# A helical minibinder against a Planctomycetota J domain-containing protein

The starting design is a 64-residue minibinder that lays its first and third helices against a J domain-containing protein from Planctomycetota. All structures and binding effects described here come from computation, and none has been measured.

Target: MTMKQDPYELLGIERTFEIDPDLLQKRYVALSAQHHPDKFVDPIEQMDAAEMSSSINTAFQSLKDDELRANVLLELMGGPTKEQDKSLPPTLLMEMMEVREEMEEAVEQKNNDVVQKLRQWAIEEREEYLGMLGQLFAKIGKDQVTEEQGKQIRLHLNSLRYIERMLEQTPEEV

Starting binder: MKEFSRSVREDLVRELLPRADRLSPESREALQALKEFFEEQGFEAPLSPEQREALRRIVEELAQ

Predicted complex (target, then binder):
Amino acid sequence: MTMKQDPYELLGIERTFEIDPDLLQKRYVALSAQHHPDKFVDPIEQMDAAEMSSSINTAFQSLKDDELRANVLLELMGGPTKEQDKSLPPTLLMEMMEVREEMEEAVEQKNNDVVQKLRQWAIEEREEYLGMLGQLFAKIGKDQVTEEQGKQIRLHLNSLRYIERMLEQTPEEV
Amino acid sequence: MKEFSRSVREDLVRELLPRADRLSPESREALQALKEFFEEQGFEAPLSPEQREALRRIVEELAQ
Repeated sequence: MTMKQDPYELLGIERTFEIDPDLLQKRYVALSAQHHPDKFVDPIEQMDAAEMSSSINTAFQSLKDDELRANVLLELMGGPTKEQDKSLPPTLLMEMMEVREEMEEAVEQKNNDVVQKLRQWAIEEREEYLGMLGQLFAKIGKDQVTEEQGKQIRLHLNSLRYIERMLEQTPEEV
Repeated sequence: MKEFSRSVREDLVRELLPRADRLSPESREALQALKEFFEEQGFEAPLSPEQREALRRIVEELAQ
């Protein structure tokens, strides 16, 4: 169910994990303007333009976010989806269990110093996973992933999703 | 927060069980006991310090 147009192809951006966000934005704006329904008089052309504009926006959103972009790229390279491989590292899960329990206590006690410390831990973990993903993608280049490469990248992406969930579900301050 | 904490424990047990044959006999017994505990009490049930230390040791053994 994740089959969709290749967003890199639609936006005319090189298929890499590292992308220039200014270039991505410029491509999005230019393509959106080119296909804006207001540029057409014929109702069929207006509907086609609206569908293309929607596709352009969806592609932009999928490449703008580092996590979404990594998932898109992995799938394009023949790697497993989240539905196909839900693996998670036990060491991360143990850390998350401990961090979550400490965070719950800190929030209850309104201990903002501890809340900030734990959120900073999660931010640093997120950056580390994104760095590891970048290195793996750069090593593979334009090739399809091997089974081992795909499993490794998927494991990092599943881990990254867990870190992001923690950040999304904890208060920024207390 | 309780929803996320429950999910973490459930996922941890799910990741550990297939690897049980790589554990020491003592850790394998502890994992089985934890599995039964969660089945009876639910994944939201508080863990004793002893249970937590057992989990930590299990994870450490698998990281070898």

The site centres on a helical stretch of the target that displays Pro90, Leu93, Met94, Met96 and Met97, with Tyr162 alongside and Glu98, Arg100 and Glu101 at the edge. Binder helix 1 runs across it from Phe4 to Leu16, while helix 3 contributes Leu55, Val59 and salt bridges from Arg52 and Arg56. Residues numbered up to 64 below are the binder's, and higher numbers are the target's. Each variant is compared with the parent, the best design at that point.

## The central patch and its polar border

Asp11Glu/Val59Lys alters both helices. Asp11 lies against target Leu88 and Leu93 and hydrogen-bonds to Tyr162, while Val59 covers Pro90, Thr91 and Met94. The variant ranks far lower. Glu11 keeps the packing but loses the hydrogen bond, and Lys59 retains only Met94. Either the longer acid or the charge on a largely nonpolar surface could be responsible.

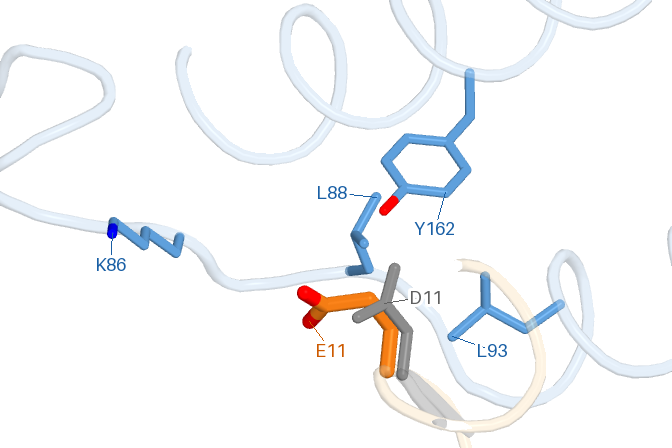
Asp11Glu beside target Leu88, Leu93 and Tyr162, with the old side chain in gray, the new one in orange and target residues in blue. Dashes in these pictures mark polar contacts in a single prediction; the discussion ignores those that don't recur across predictions.

In Leu55Arg/Val59Ile, the leucine that rests on target Met94 and Met97 is replaced along with the valine over Pro90, Thr91 and Met94. Predicted binding is greatly reduced, and the binder has no reliable placement. A charge against the methionines is a plausible cause, though crowding by isoleucine cannot be excluded.

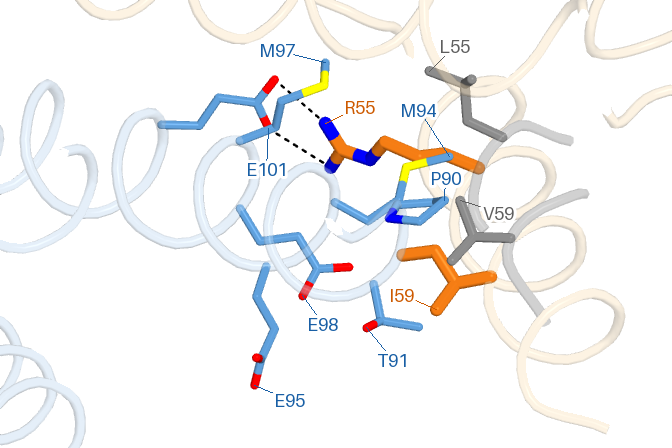
Leu55Arg/Val59Ile with target Pro90, Thr91, Met94 and Met97.

Leu55Asn changes only the residue on Met94 and Met97, putting an amide in place of a hydrocarbon. It ranks much lower, with an uncertain binding mode. Methionine side chains offer an amide little hydrogen bonding in return for the water it sheds, which suggests that this position needs to be nonpolar.

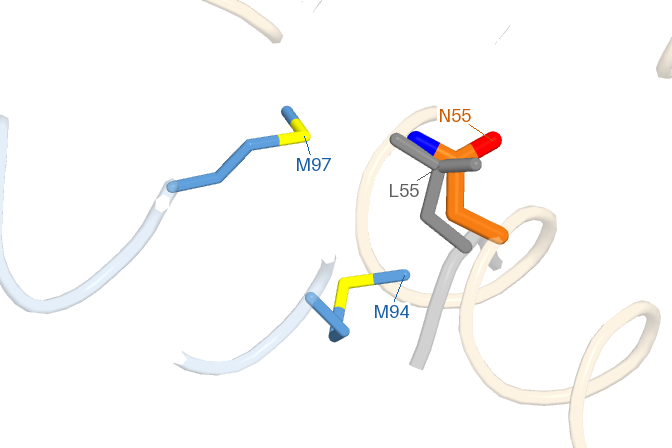
Leu55Asn with target Met94 and Met97.

## The rim around the target loop

Glu15Asp/Arg19Leu involves two residues at the far end of helix 1. Glu15 touches target Ser87, Leu88 and Leu93 and hydrogen-bonds to the Leu88 backbone, and Arg19 leans on Pro90. Predicted binding drops sharply, and no dependable pose emerges. Aspartate may be too short to reach the backbone, but its effect cannot be separated from that of Leu19.

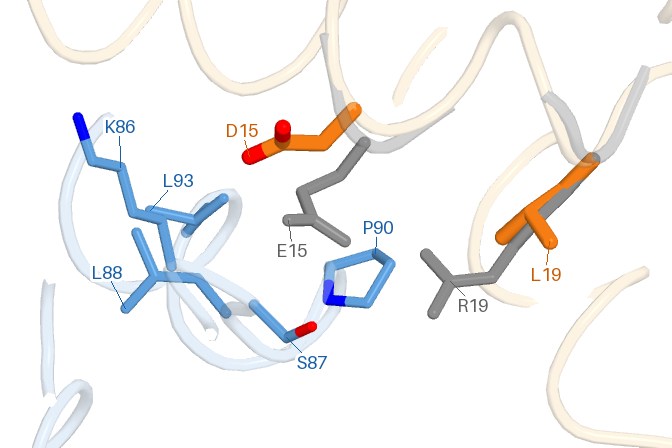
Glu15Asp/Arg19Leu laid onto the parent's pose, near target Ser87, Leu88, Pro90 and Leu93.

Glu15Trp/Arg52Leu replaces the same loop-binding glutamate and the arginine that pairs with target Glu101. This variant ranks far below the parent. Trp15 lies on Leu88 and Pro90 and Leu52 on Met94, but both polar links are gone. Binder Phe4 also leaves Tyr162, and Arg9 comes close to the like-charged target Arg100. The added nonpolar contact apparently does not make up for these changes.

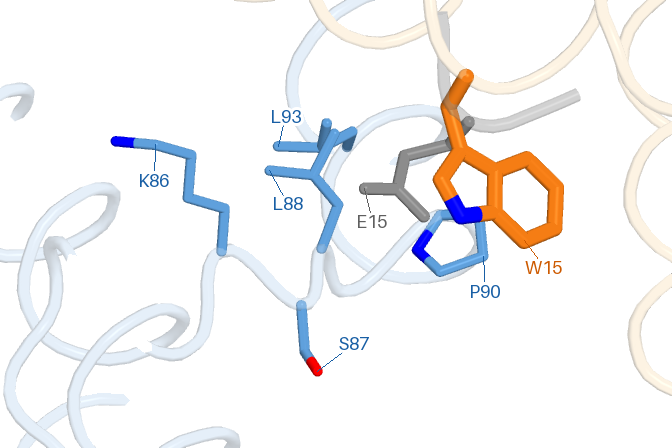
Glu15Trp with target Ser87, Leu88, Pro90 and Leu93.

## Along helix 1 and across to helix 3

Arg9Asp/Ala63Leu reverses the charge of a residue that packs against target Met97 and pairs with Glu101, and enlarges an alanine that only grazes Thr91. Predicted binding is strongly reduced. The binder shifts, with Asp9 pairing with Arg100 and Leu63 settling on Pro90, Thr91 and Met94, while Phe4 loses Tyr162 and Arg165. Either substitution might be drawing the binder out of its original register.

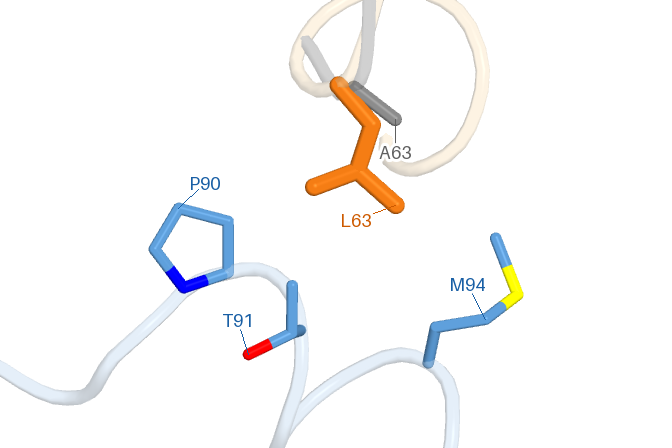
Ala63Leu with target Pro90, Thr91 and Met94, the parent laid onto the variant's pose.

Leu12 sits in the middle of the interface, among target Pro90, Leu93 and Met94. With Leu12Tyr, the design ranks far lower and cannot be placed with confidence. The space probably does not accommodate a large, rigid ring with a hydroxyl at its tip.

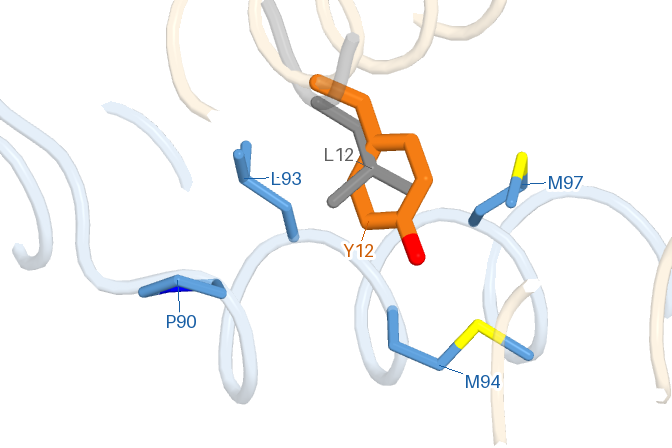
Leu12Tyr among target Pro90, Leu93, Met94 and Met97.

Met1Val shortens the N-terminal residue, which touches target Arg100, Met103 and Glu104 and makes a backbone hydrogen bond to Arg100. Predicted binding is essentially unchanged, and the parent is kept. Val1 gives up Met103 but keeps the rest, so the long side chain seems dispensable.

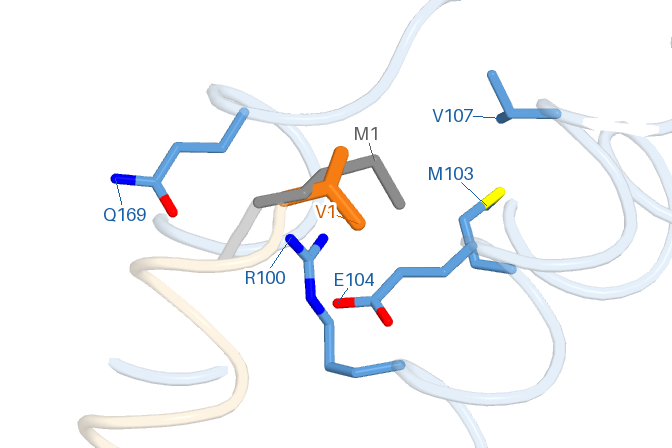
Met1Val near target Arg100, Met103 and Glu104.

Asp11Ile puts a nonpolar side chain where aspartate lies against target Leu88 and Leu93 and bonds to Tyr162. The result ranks much lower and has no well-defined pose. Despite the neighbouring leucines, the position appears to need a short hydrogen-bond acceptor, a reading that also fits the bond lost with Glu11.

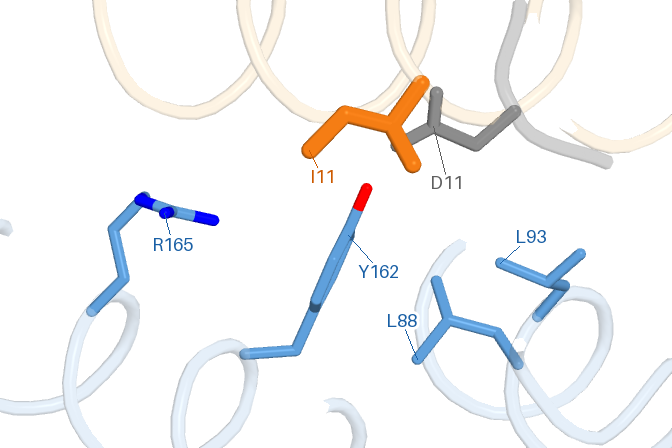
Asp11Ile with target Leu88, Leu93, Tyr162 and Arg165.

Leu55Val keeps hydrocarbon against target Met94 and Met97 but shortens it. Predicted binding is reduced, though less severely than with asparagine. Val55 still meets both methionines, yet binder Leu12 loses Pro90 and Met94. Leucine's length may help seat the two helices together on the target.

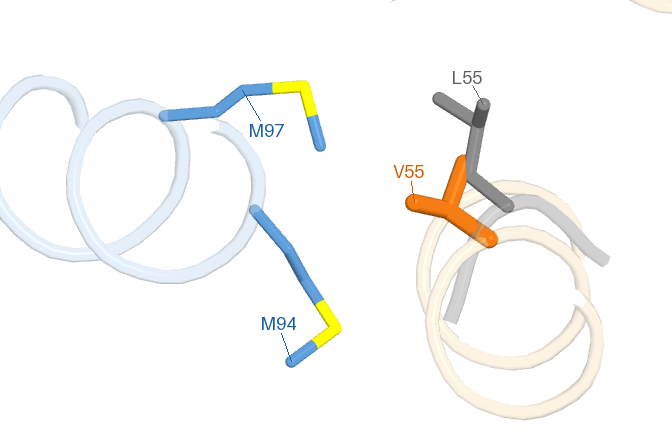
Leu55Val with target Met94 and Met97.

Met1Tyr/Leu12Asn combines an aromatic ring at the terminus, by target Arg100, Met103 and Glu104, with an amide at the central contact with Pro90, Leu93 and Met94. It ranks far lower, and its placement is unreliable. Burying asparagine is the likelier cause, since position 1 tolerates valine, but tyrosine there is not tested alone.

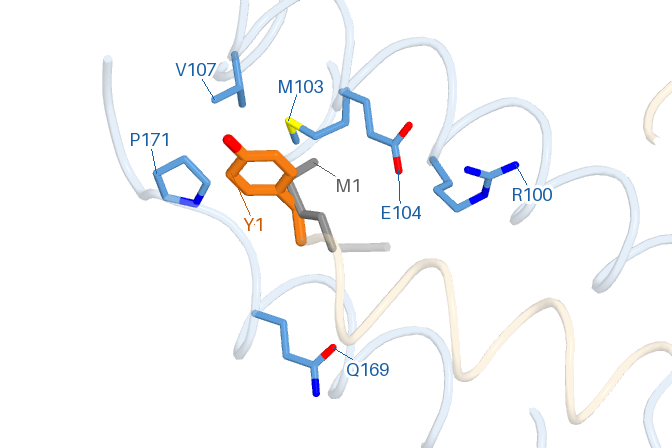
Met1Tyr near target Arg100, Met103 and Glu104.

## The methionine face and its acidic edge

Arg52Met exchanges the helix 3 partner of target Glu101 for an uncharged chain. The ranking barely moves, and the parent stays. Met52 packs against Met97, which binder Leu47 no longer touches. The salt bridge looks expendable, perhaps because Arg9 also serves Glu101. This casts suspicion on Trp15 in Glu15Trp/Arg52Leu, although leucine need not behave like methionine.

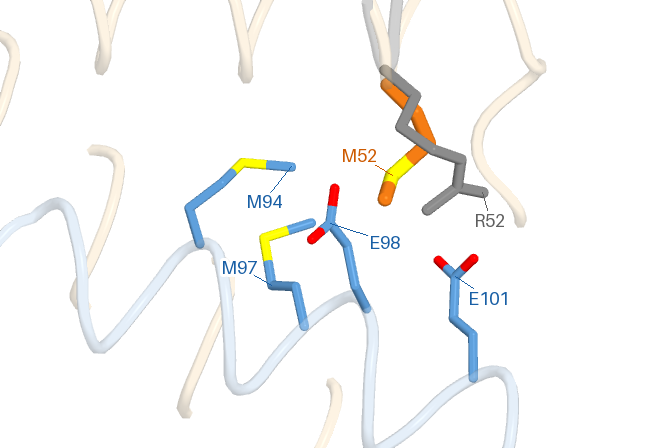
Arg52Met with target Met94, Met97, Glu98 and Glu101.

Leu12Ile preserves size and hydrophobicity at the contact with target Pro90, Leu93 and Met94, moving only the branch point. Predicted binding is greatly reduced. Ile12 holds Leu93 and picks up Met97, but loses Pro90 and Met94. Together with the tyrosine and asparagine variants, this points to a site that selects for leucine's shape as well as its chemistry.

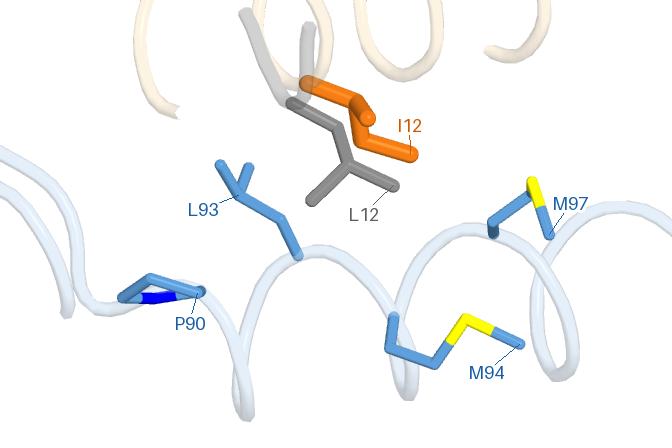
Leu12Ile among target Pro90, Leu93, Met94 and Met97.

Val59Ala trims the side chain covering target Pro90, Thr91 and Met94. The variant ranks far beneath the parent. Ala59 still reaches Pro90 and Thr91, but both it and binder Leu12 lose Met94. Valine probably completes the packing around that methionine.

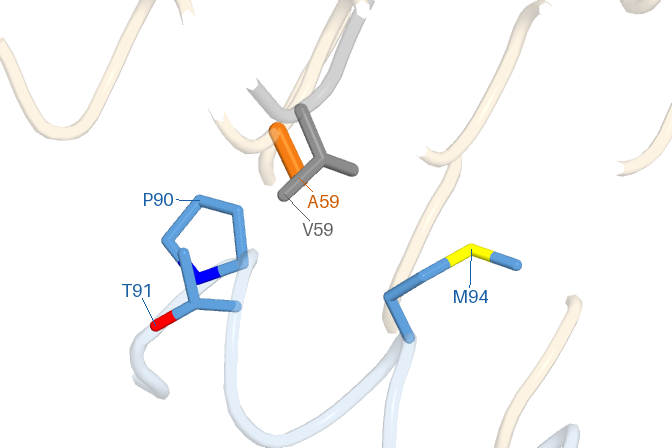
Val59Ala with target Pro90, Thr91 and Met94.

## The periphery and the start of helix 1

Leu62Val changes a residue near the end of helix 3 that has no consistent contact with the target. Predicted binding is improved, and this variant becomes the parent. Val62 only brushes target Pro90, so the contacts do not explain the gain.

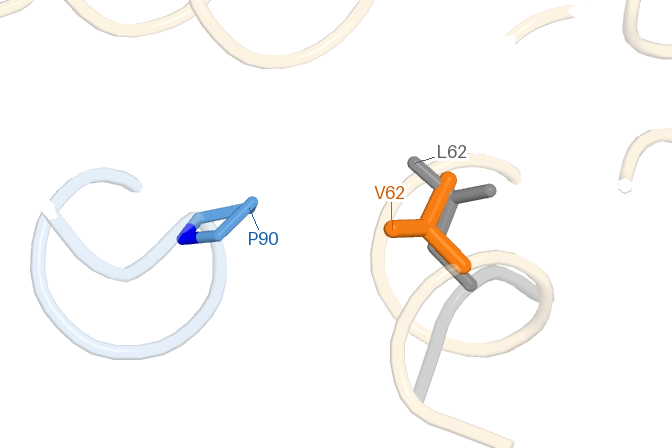
Leu62Val near target Pro90.

Ser7Gln/Ala63Ser is made on this new parent, in which Ser7 lightly touches target Tyr162 and Arg165 and Ala63 grazes Thr91. The variant ranks higher, and both substitutions are carried forward. Gln7 hydrogen-bonds to Arg165, Ser63 remains marginal, and Val62 now packs against Pro90. Glutamine's longer reach is a plausible explanation, but neither substitution is tested alone.

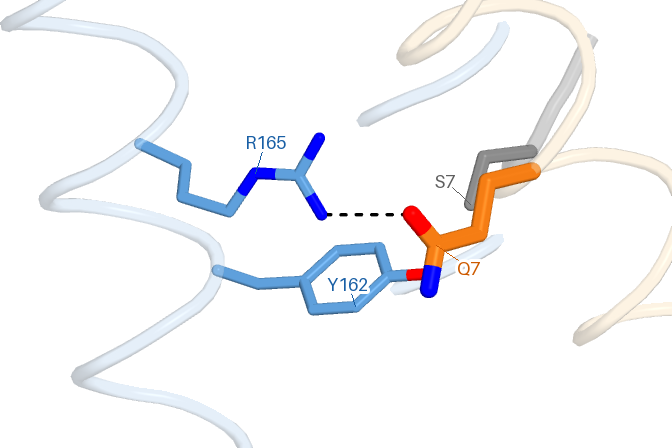
Ser7Gln with target Tyr162 and Arg165.

Arg28Gln removes a charge from helix 2, at a position with no lasting target contact. Predicted binding is about the same, and the substitution is not retained. Gln28 likewise stays clear of the target, which probably accounts for the lack of effect.

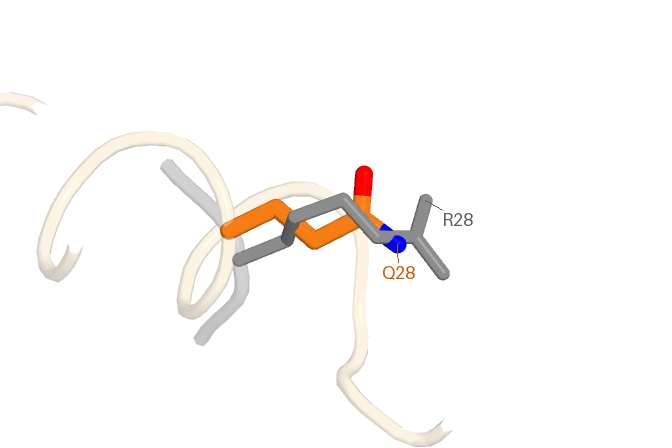
Arg28Gln, with no target residue close enough to be drawn.

Lys2Asp/Val8Ile reverses the charge of a lysine that just touches target Glu104 and enlarges a valine set against Leu93, Met96, Met97 and Tyr162. The pair ranks higher and is adopted. Asp2 forms a salt bridge with Arg100, and Ile8 keeps the valine's packing while extending to Arg100, although binder Ser5 loses its hydrogen bond to Glu104. Charge pairing and fuller packing could each contribute.

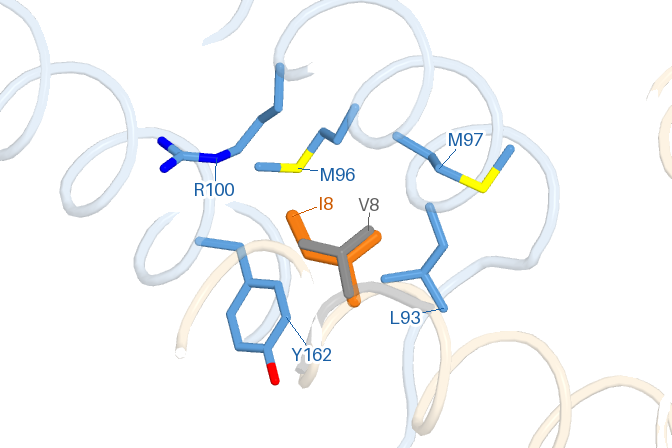
Val8Ile with target Leu93, Met96, Met97, Arg100 and Tyr162.

## What the target asks of a binder

The best design overall is Lys2Asp/Ser7Gln/Val8Ile/Leu62Val/Ala63Ser. It ranks far higher than the starting design, and its interface is predicted with confidence.

Final binder: MDEFSRQIREDLVRELLPRADRLSPESREALQALKEFFEEQGFEAPLSPEQREALRRIVEEVSQ

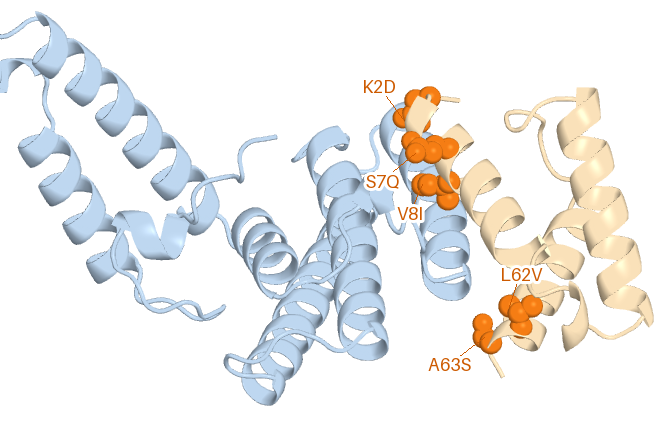
The final complex, with the target in pale blue, the binder in pale orange and the side chains that differ from the start as orange spheres.

The predictions favor a closely fitted aliphatic core over target Pro90, Leu93, Met94 and Met97, with leucine at binder positions 12 and 55 and valine at 59. Isoleucine suits position 8, at least alongside Asp2. Phe4 is never varied, but it packs broadly between target Met96, Arg100, Tyr162 and their neighbours.

Around that core, they favor polar side chains of the appropriate reach: Asp11 for target Tyr162, Glu15 for the Leu88 backbone, Gln7 for Arg165 and Tyr162, Arg9 for Glu101 and Asp2 for Arg100. Of these, only Asp11 is supported by a single substitution. Positions 1, 28 and 52 show some latitude, and valine is preferred to leucine at 62.

The changes to avoid, by these predictions, are polar or charged groups on the methionine patch, a ring or altered branching at position 12, shorter side chains at 55 and 59, and nonpolar replacements for the hydrogen bonds to Tyr162 and, less certainly, the Leu88 backbone.